# Substitutions in a minibinder against a Roseateles cupredoxin domain-containing protein

The target is a cupredoxin domain-containing protein from unclassified Roseateles.

Target sequence: MTMMMKRRTVLPLVAGLLAAGLTRAQPAPRVIEITAQRFRFTPRVIPLKAGEHVLLKITALDFPHGFFVPDFDKRVDLVPGRAVEFALTAPGPGKLHFLCDNFCGEGHEGMDGYFEVAKA

Starting binder sequence: QLEEIILYKLKQFQQEFRIQKRRLRKQQRKNGKNSEETVKQIKKLKRIHYKQFQEMIKYFFLQ

Modelled complex:
Amino acid sequence: MTMMMKRRTVLPLVAGLLAAGLTRAQPAPRVIEITAQRFRFTPRVIPLKAGEHVLLKITALDFPHGFFVPDFDKRVDLVPGRAVEFALTAPGPGKLHFLCDNFCGEGHEGMDGYFEVAKA
Amino acid sequence: QLEEIILYKLKQFQQEFRIQKRRLRKQQRKNGKNSEETVKQIKKLKRIHYKQFQEMIKYFFLQ
Repeated sequence: MTMMMKRRTVLPLVAGLLAAGLTRAQPAPRVIEITAQRFRFTPRVIPLKAGEHVLLKITALDFPHGFFVPDFDKRVDLVPGRAVEFALTAPGPGKLHFLCDNFCGEGHEGMDGYFEVAKA
Repeated sequence: QLEEIILYKLKQFQQEFRIQKRRLRKQQRKNGKNSEETVKQIKKLKRIHYKQFQEMIKYFFLQ
């Protein structure tokens, strides 16, 4: 360790960790909280920027629901009483739709929303 | 028990919708439909599924 104290010894240990984290540091994902209850998501429209990394924390308030993003063919079950995590990266500009895919009653058809994705 | 049968059929009902919506999504992409049209068709499927749910509930309460 001490024999190679120049750039190679110290830099591999500390620079490896720091350079991997510092030279192209990626921002922590933006956390977005969503609640689901019959028959809506709140918020229903969520602004994003293209390429943005987000972590959704989605809580059902009343009943088991689903959270389905058709463009990604990706879903999670939503359970009452705890946040369920859903990670995504915003696509190009436009609407990225999401909808409930666990039947929850009469208003189920309209239980949906979208991310409004703007240019980066 | 009857309660277990009803819960099992409700679970099957939910699973069938999830299968149908994925098939519909795939078919829409094959036909060159955009995301807006695909979501519109999934919402129509939700309405059909609600009608099927209503018929299933009538069946169980009439039995």

All structures and outcomes described here are computational predictions, and none has been confirmed by experiment.

## Arginine 22 to glutamate, lysine 43 to arginine, lysine 46 to histidine

This design ranks far lower than its parent, the starting binder. In the parent, Arg22 on the first helix and Lys43 on the second form salt bridges with target Asp73 and Asp112, respectively, while binder Lys46 hydrogen-bonds to the target backbone at Cys100, His108 and Met111. The new complex cannot be modelled reliably. Losing positive charge against an acidic surface is a plausible cause, although no substitution is isolated.

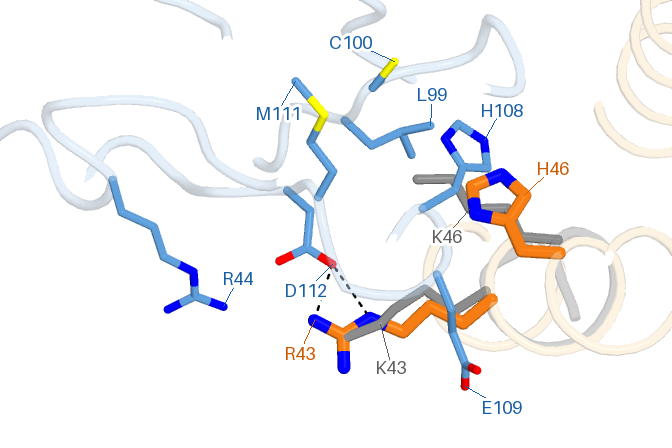
Lysine 46 to histidine and lysine 43 to arginine (old side chains gray, new orange), with target residues including Cys100, His108 and Asp112 in blue. The close-ups each come from a single predicted structure, whose polar contacts are dashed; the discussion ignores those that don't recur across predictions.

## Isoleucine 42 to valine

Valine at binder position 42 is predicted to be severely damaging. The parent's isoleucine rests against target Pro70 and Leu99, and the shortened variant has no dependable placement. This hydrophobic patch may need the longer side chain.

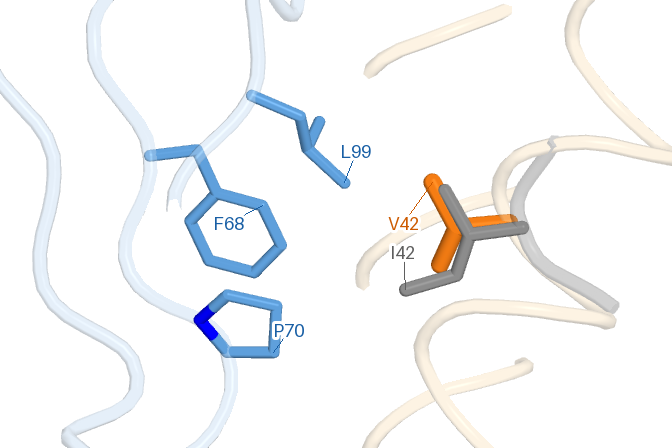
Isoleucine 42 to valine, with target Phe68, Pro70 and Leu99.

## Arginine 25 to asparagine

With asparagine at position 25, the design ranks higher and becomes the parent. Like the arginine, Asn25 touches target Pro70 and hydrogen-bonds to its backbone. It also reaches target Phe68 and replaces packing against Asp73 with a hydrogen bond, suggesting that a compact amide fits here better than a long cation.

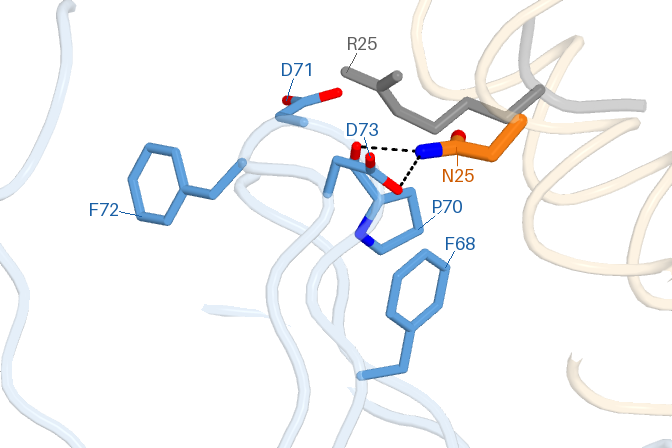
Arginine 25 to asparagine, with target Phe68, Pro70 and Asp73.

## Lysine 46 to glutamate

Glutamate at position 46 is far inferior by the score. The parent's lysine hydrogen-bonds to the backbone of target Cys100 and His108, whereas the variant yields no reliable binding geometry. A carboxylate cannot donate such bonds and is probably repelled by target Glu109.

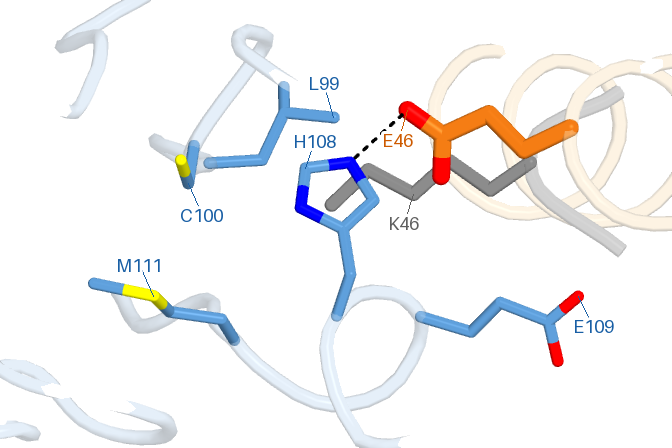
Lysine 46 to glutamate, with target Cys100, His108 and Glu109.

## Arginine 47 to glutamate

Reversing the charge at position 47 places the design far below the parent. Binder Arg47 lies against target Glu109 and forms a salt bridge with it, while Glu47 finds no lasting partner. Added packing between binder Lys43 and target Asp112 apparently cannot offset the lost attraction.

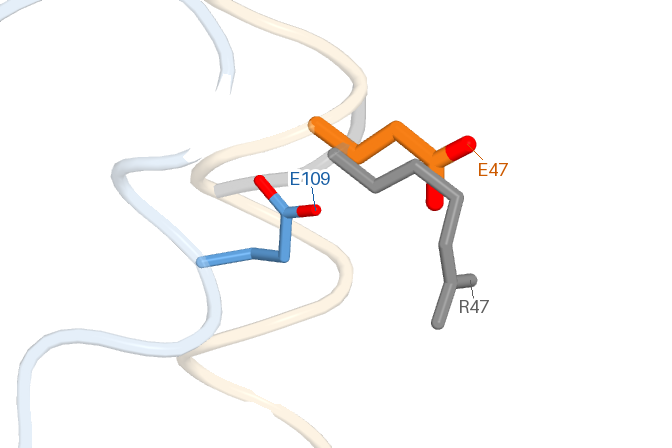
Arginine 47 to glutamate, with target Glu109.

## Tyrosine 50 to phenylalanine

Phenylalanine at position 50 is predicted to be tolerated, without gain, so the parent stays. The ring still meets target Phe103 and Glu106 but no longer Gly105. The tyrosine hydroxyl therefore seems to contribute little.

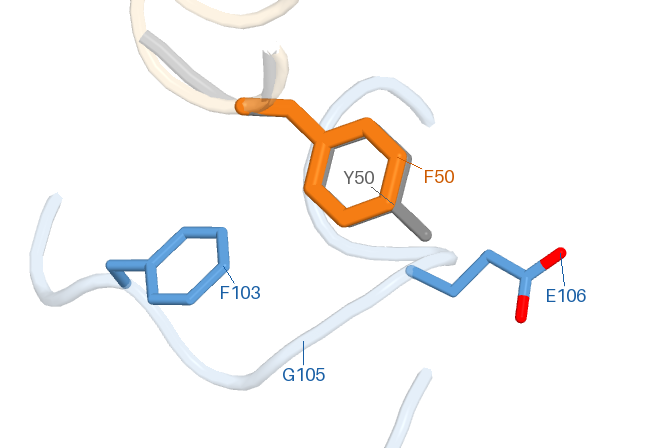
Tyrosine 50 to phenylalanine, with target Phe103, Gly105 and Glu106.

## Lysine 46 to asparagine

The design with asparagine at position 46 ranks far lower. Asn46 touches target Glu109 but lacks the lysine's backbone hydrogen bonds to Cys100 and His108, and binder Ile42 loses contact with target Pro70. Since a neutral residue also fares badly, the site appears to need lysine's reach, its positive charge, or both.

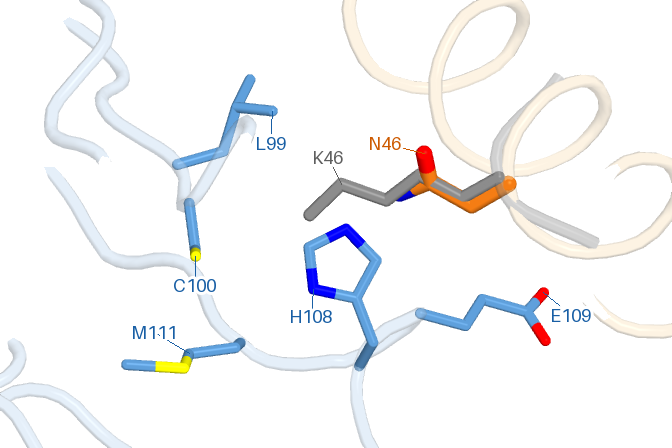
Lysine 46 to asparagine, with target Cys100, His108 and Glu109.

## Phenylalanine 53 to tyrosine

Tyrosine at position 53 leaves the ranking essentially unchanged and is not kept. Either ring contacts target Phe103, and the hydroxyl gains no partner. Elsewhere, binder Lys43 picks up target Glu109 while binder Ile42 loses target Pro70.

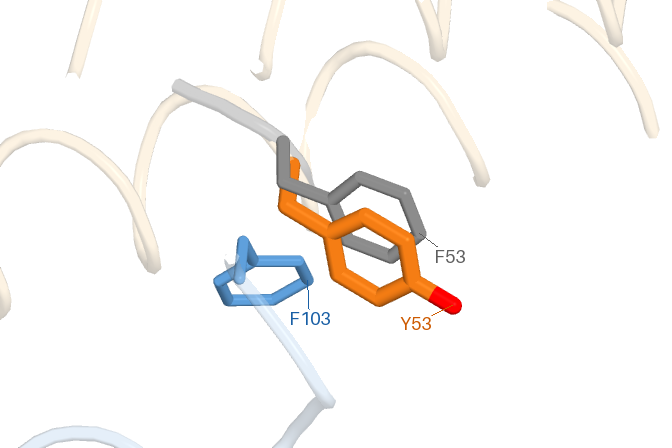
Phenylalanine 53 to tyrosine, with target Phe103.

## Serine 35 to glycine, lysine 43 to arginine, phenylalanine 53 to valine

This combination is superior by the score, and all three substitutions are carried forward. Binder Arg43 keeps the salt bridge to target Asp112 and adds packing against Glu109, despite the nearby positive charge of target Arg44. Binder Val53 still meets target Phe103, and Gly35, like the serine, only grazes the target. Binder Arg18 also gains a hydrogen bond to the backbone of target Asp101. The benefit cannot be assigned to any one substitution.

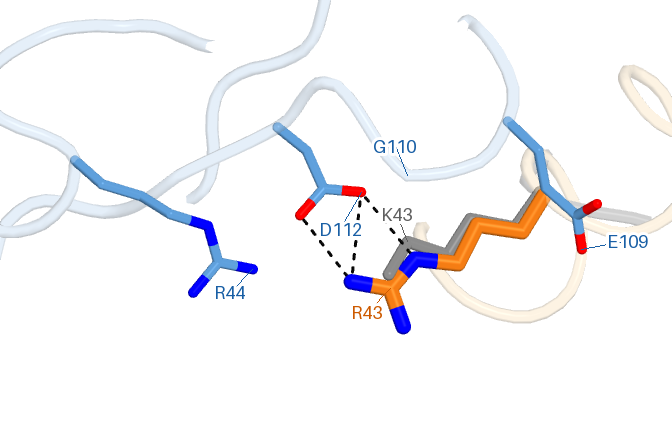
Lysine 43 to arginine, with target Arg44, Glu109 and Asp112.

## Glutamine 14 to methionine, lysine 21 to arginine, arginine 22 to glycine

Together these first-helix substitutions rank lower than the new parent. Binder Met14 stays against target Asn102 and Phe103 but loses the glutamine's hydrogen bonds to them, and Gly22 gives up the salt bridge to target Asp73. Binder Arg21 reproduces the lysine's contacts. The lost polar interactions, or glycine's weak helix propensity, may explain the decline.

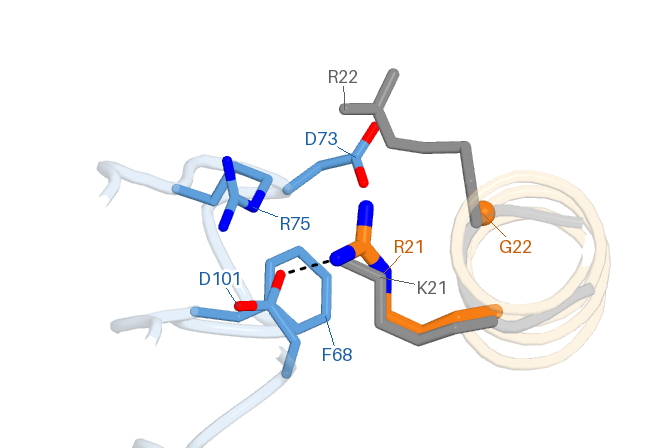
Lysine 21 to arginine and arginine 22 to glycine, with target Phe68, Asp73, Arg75 and Asp101.

## Arginine 18 to phenylalanine, isoleucine 42 to asparagine, arginine 47 to lysine

The three substitutions are predicted to be highly damaging as a set. The binder shifts on the target, and neither Phe18 nor Lys47 holds a persistent contact, so the salt bridges to target Asp77 and Glu109 disappear. Binder Asn42 puts a polar amide against hydrophobic target Leu99. Binder Gln14, Phe17 and Lys21 also lose contacts, making the disruption too broad to trace to one position.

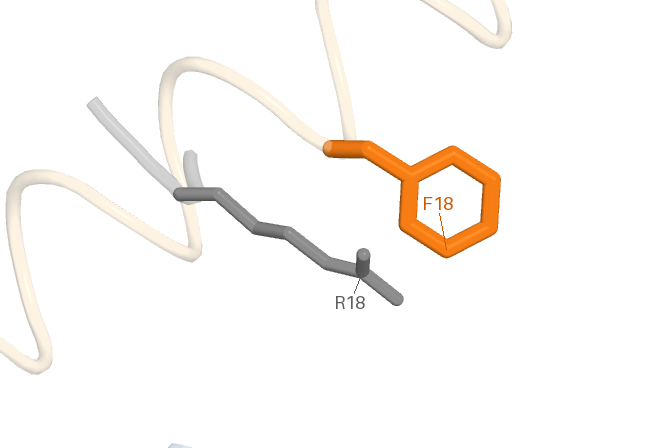
Arginine 18 to phenylalanine, with the parent binder superimposed on the new pose and no target residue near enough to draw.

## Asparagine 25 to arginine, glycine 35 to serine, arginine 43 to lysine

Restoring these three starting residues lowers the ranking. Binder Arg25 lacks the asparagine's contact with target Phe68 and its hydrogen bond to Asp73, and binder Glu36 leaves target His97. Other contacts appear, including hydrogen bonds from binder Arg25 and Ser35 to target Asp71, so contacts alone do not explain the result. It does agree with the earlier advantage of Asn25.

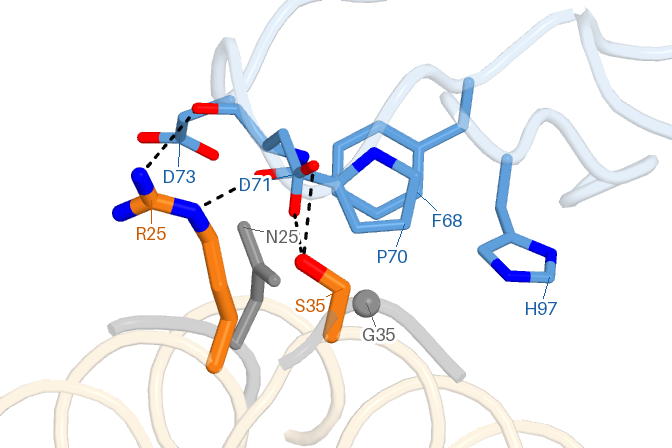
Asparagine 25 to arginine and glycine 35 to serine, with target Phe68, Pro70, Asp71 and Asp73.

## Leucine 10 to phenylalanine, histidine 49 to threonine

This pair ranks about level with the parent and is not adopted. Binder Phe10 reaches target Phe103, where leucine has no consistent contact, and Thr49 touches the same ring as the histidine does. Further packing around this target residue seems to offer little, unless the two substitutions offset each other.

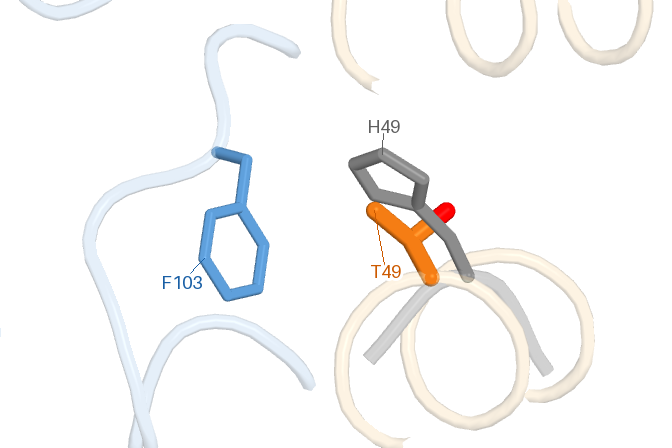
Histidine 49 to threonine, with target Phe103.

## Glutamine 14 to serine, arginine 22 to serine, arginine 47 to lysine

These substitutions are predicted to be tolerated, and the parent is retained. Binder Ser14 preserves the hydrogen bonds to target Asn102 and the Phe103 backbone, and binder Lys47 preserves the salt bridge to target Glu109. The bridges from binder positions 22 and 18 to target Asp73 and Asp77 are lost, which suggests that they are dispensable in this setting.

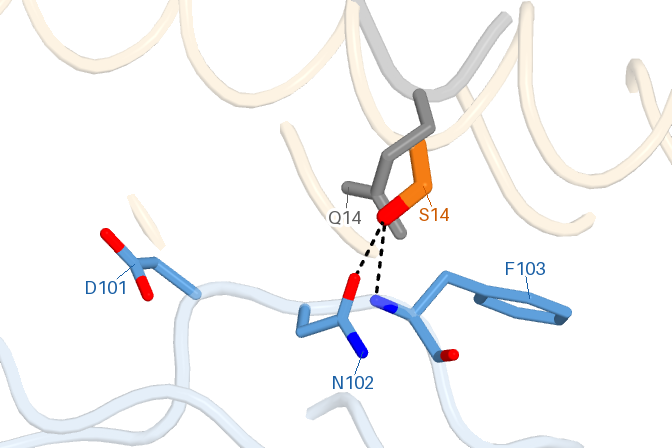
Glutamine 14 to serine, with target Asp101, Asn102 and Phe103.

## Glutamate 36 to lysine, valine 39 to isoleucine, tyrosine 50 to tryptophan

By the score, this design is much inferior to the parent. Binder Lys36 only brushes target His97, against which the glutamate packs. Binder Ile39 keeps target His97 and adds Leu99, while Trp50 retains the tyrosine's partners. These modest contact changes do not account for so large a drop.

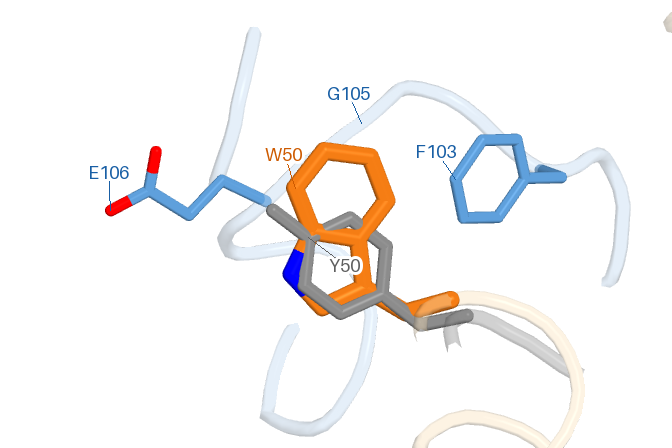
Tyrosine 50 to tryptophan, with target Phe103, Gly105 and Glu106.

## Phenylalanine 17 to glutamine, arginine 47 to lysine, histidine 49 to valine

A much lower ranking follows from this combination. Binder Gln17 loses the ring's packing against target Asp101, and Lys47 here touches target Glu109 without a salt bridge, while Val49 still meets target Phe103. Contacts also rearrange along the first helix. Because Lys47 and a different replacement at position 49 each occur in tolerated designs, the loss of Phe17 is a likely but unproven contributor.

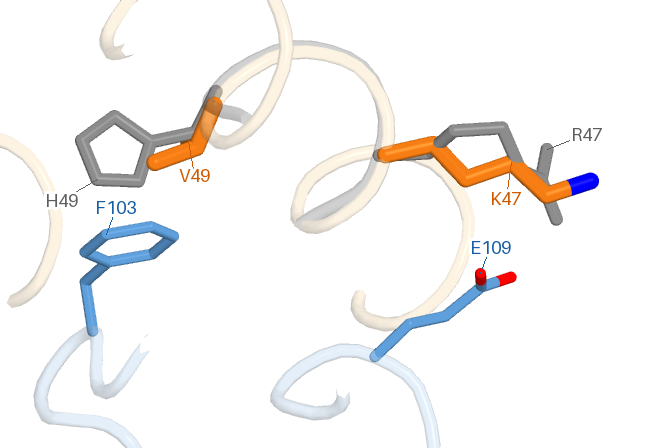
Arginine 47 to lysine and histidine 49 to valine, with target Phe103 and Glu109.

## Lysine 21 to methionine, asparagine 34 to serine

This pair is predicted to be advantageous, and the design becomes the parent. Binder Met21 keeps the lysine's packing against target Phe68 and Asp101 without placing a positive charge beside target Arg75. Binder Arg18 takes over the salt bridge to target Asp101, leaving Asp77 and Asn102, and binder Arg22 gains contacts with target Phe68 and the Asp73 backbone. Binder position 34 lies in a loop and has no stable target contact with either residue, so methionine is the likelier source of the gain, though it is not tested alone.

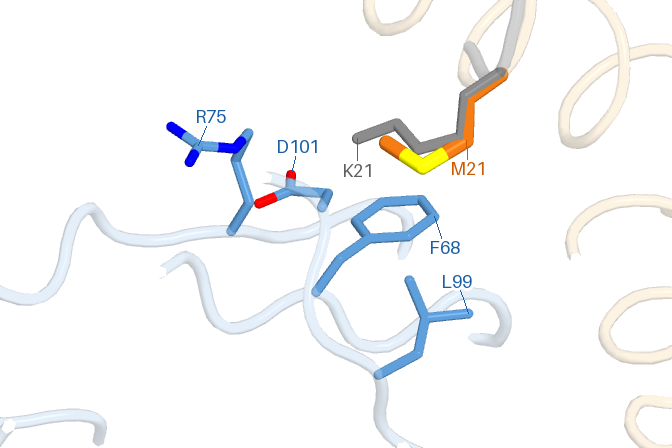
Lysine 21 to methionine, with target Phe68, Arg75 and Asp101.

## Arginine 18 to tyrosine

Tyrosine at position 18 ranks on a par with the parent, which keeps its arginine. The ring maintains packing against target Arg75 and Asp101, trading the polar bonds to Asp101 for a hydrogen bond to Arg75. Relief of charge repulsion may balance the lost salt bridge.

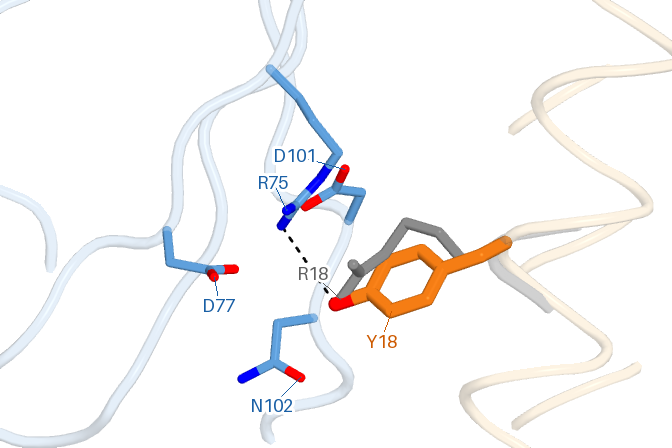
Arginine 18 to tyrosine, with target Arg75, Asp77, Asp101 and Asn102.

## Arginine 29 to lysine, glycine 35 to tyrosine

These two substitutions are predicted to be strongly damaging. Binder position 29 stays at the fringe of the interface, while Tyr35 lies against target Pro70 and Asp71, where glycine makes almost no contact. The ring may crowd this edge, but the contacts give no clear explanation.

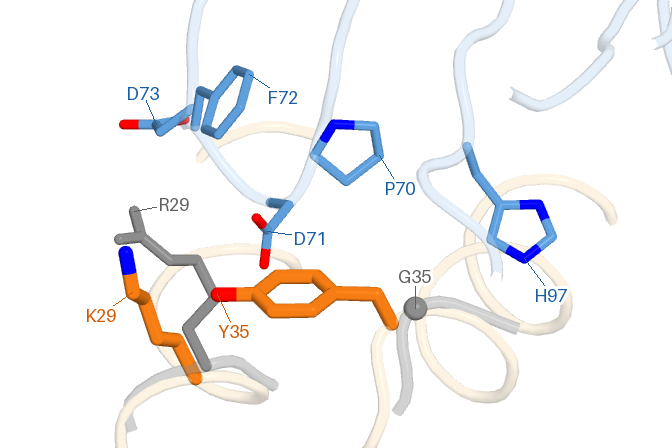
Arginine 29 to lysine and glycine 35 to tyrosine, with target Pro70, Asp71 and His97.

## The final design and what the predictions favor

The best design is the one formed by lysine 21 to methionine and asparagine 34 to serine, which also inherits Asn25, Gly35, Arg43 and Val53. It ranks far higher than the starting binder, and its interface is predicted with confidence.

Final binder sequence: QLEEIILYKLKQFQQEFRIQMRRLNKQQRKNGKSGEETVKQIRKLKRIHYKQVQEMIKYFFLQ

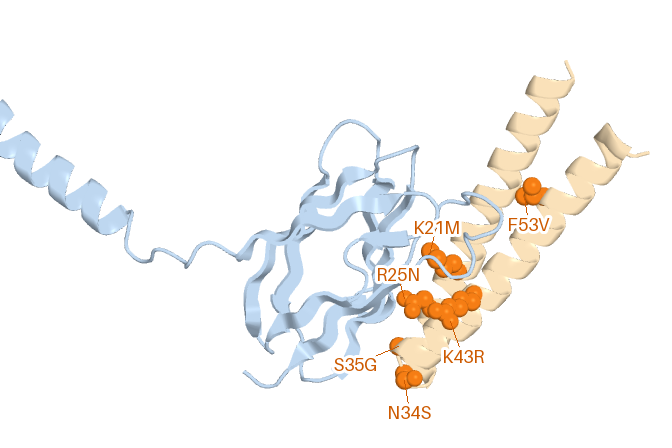
The whole final complex, with the target pale blue, the binder pale orange and side chains that differ from the start as orange spheres.

On the binder's second helix, the predictions favor long cationic side chains: Lys46 to bond with the target backbone at Cys100 and His108, and basic residues at 43 and 47 to pair with target Asp112 and Glu109. They prefer isoleucine to valine at 42, against target Leu99. Around target Phe103 there is more latitude, with tyrosine or phenylalanine accepted at binder position 50 and an aromatic residue or valine at 53.

On the first helix, the clearest preference is for Asn25, which engages target Phe68, Pro70 and Asp73. Designs with several substitutions point, less firmly, to a hydrogen-bonding residue at binder position 14, phenylalanine at 17 and uncharged methionine at 21, near target Arg75. Alongside Met21, position 18 accepts arginine or tyrosine.

The predictions argue most directly against replacing binder Lys46, making position 47 acidic or shortening Ile42. Tyrosine at 35 and tryptophan at 50 also merit caution, although each appears only in combination with other substitutions.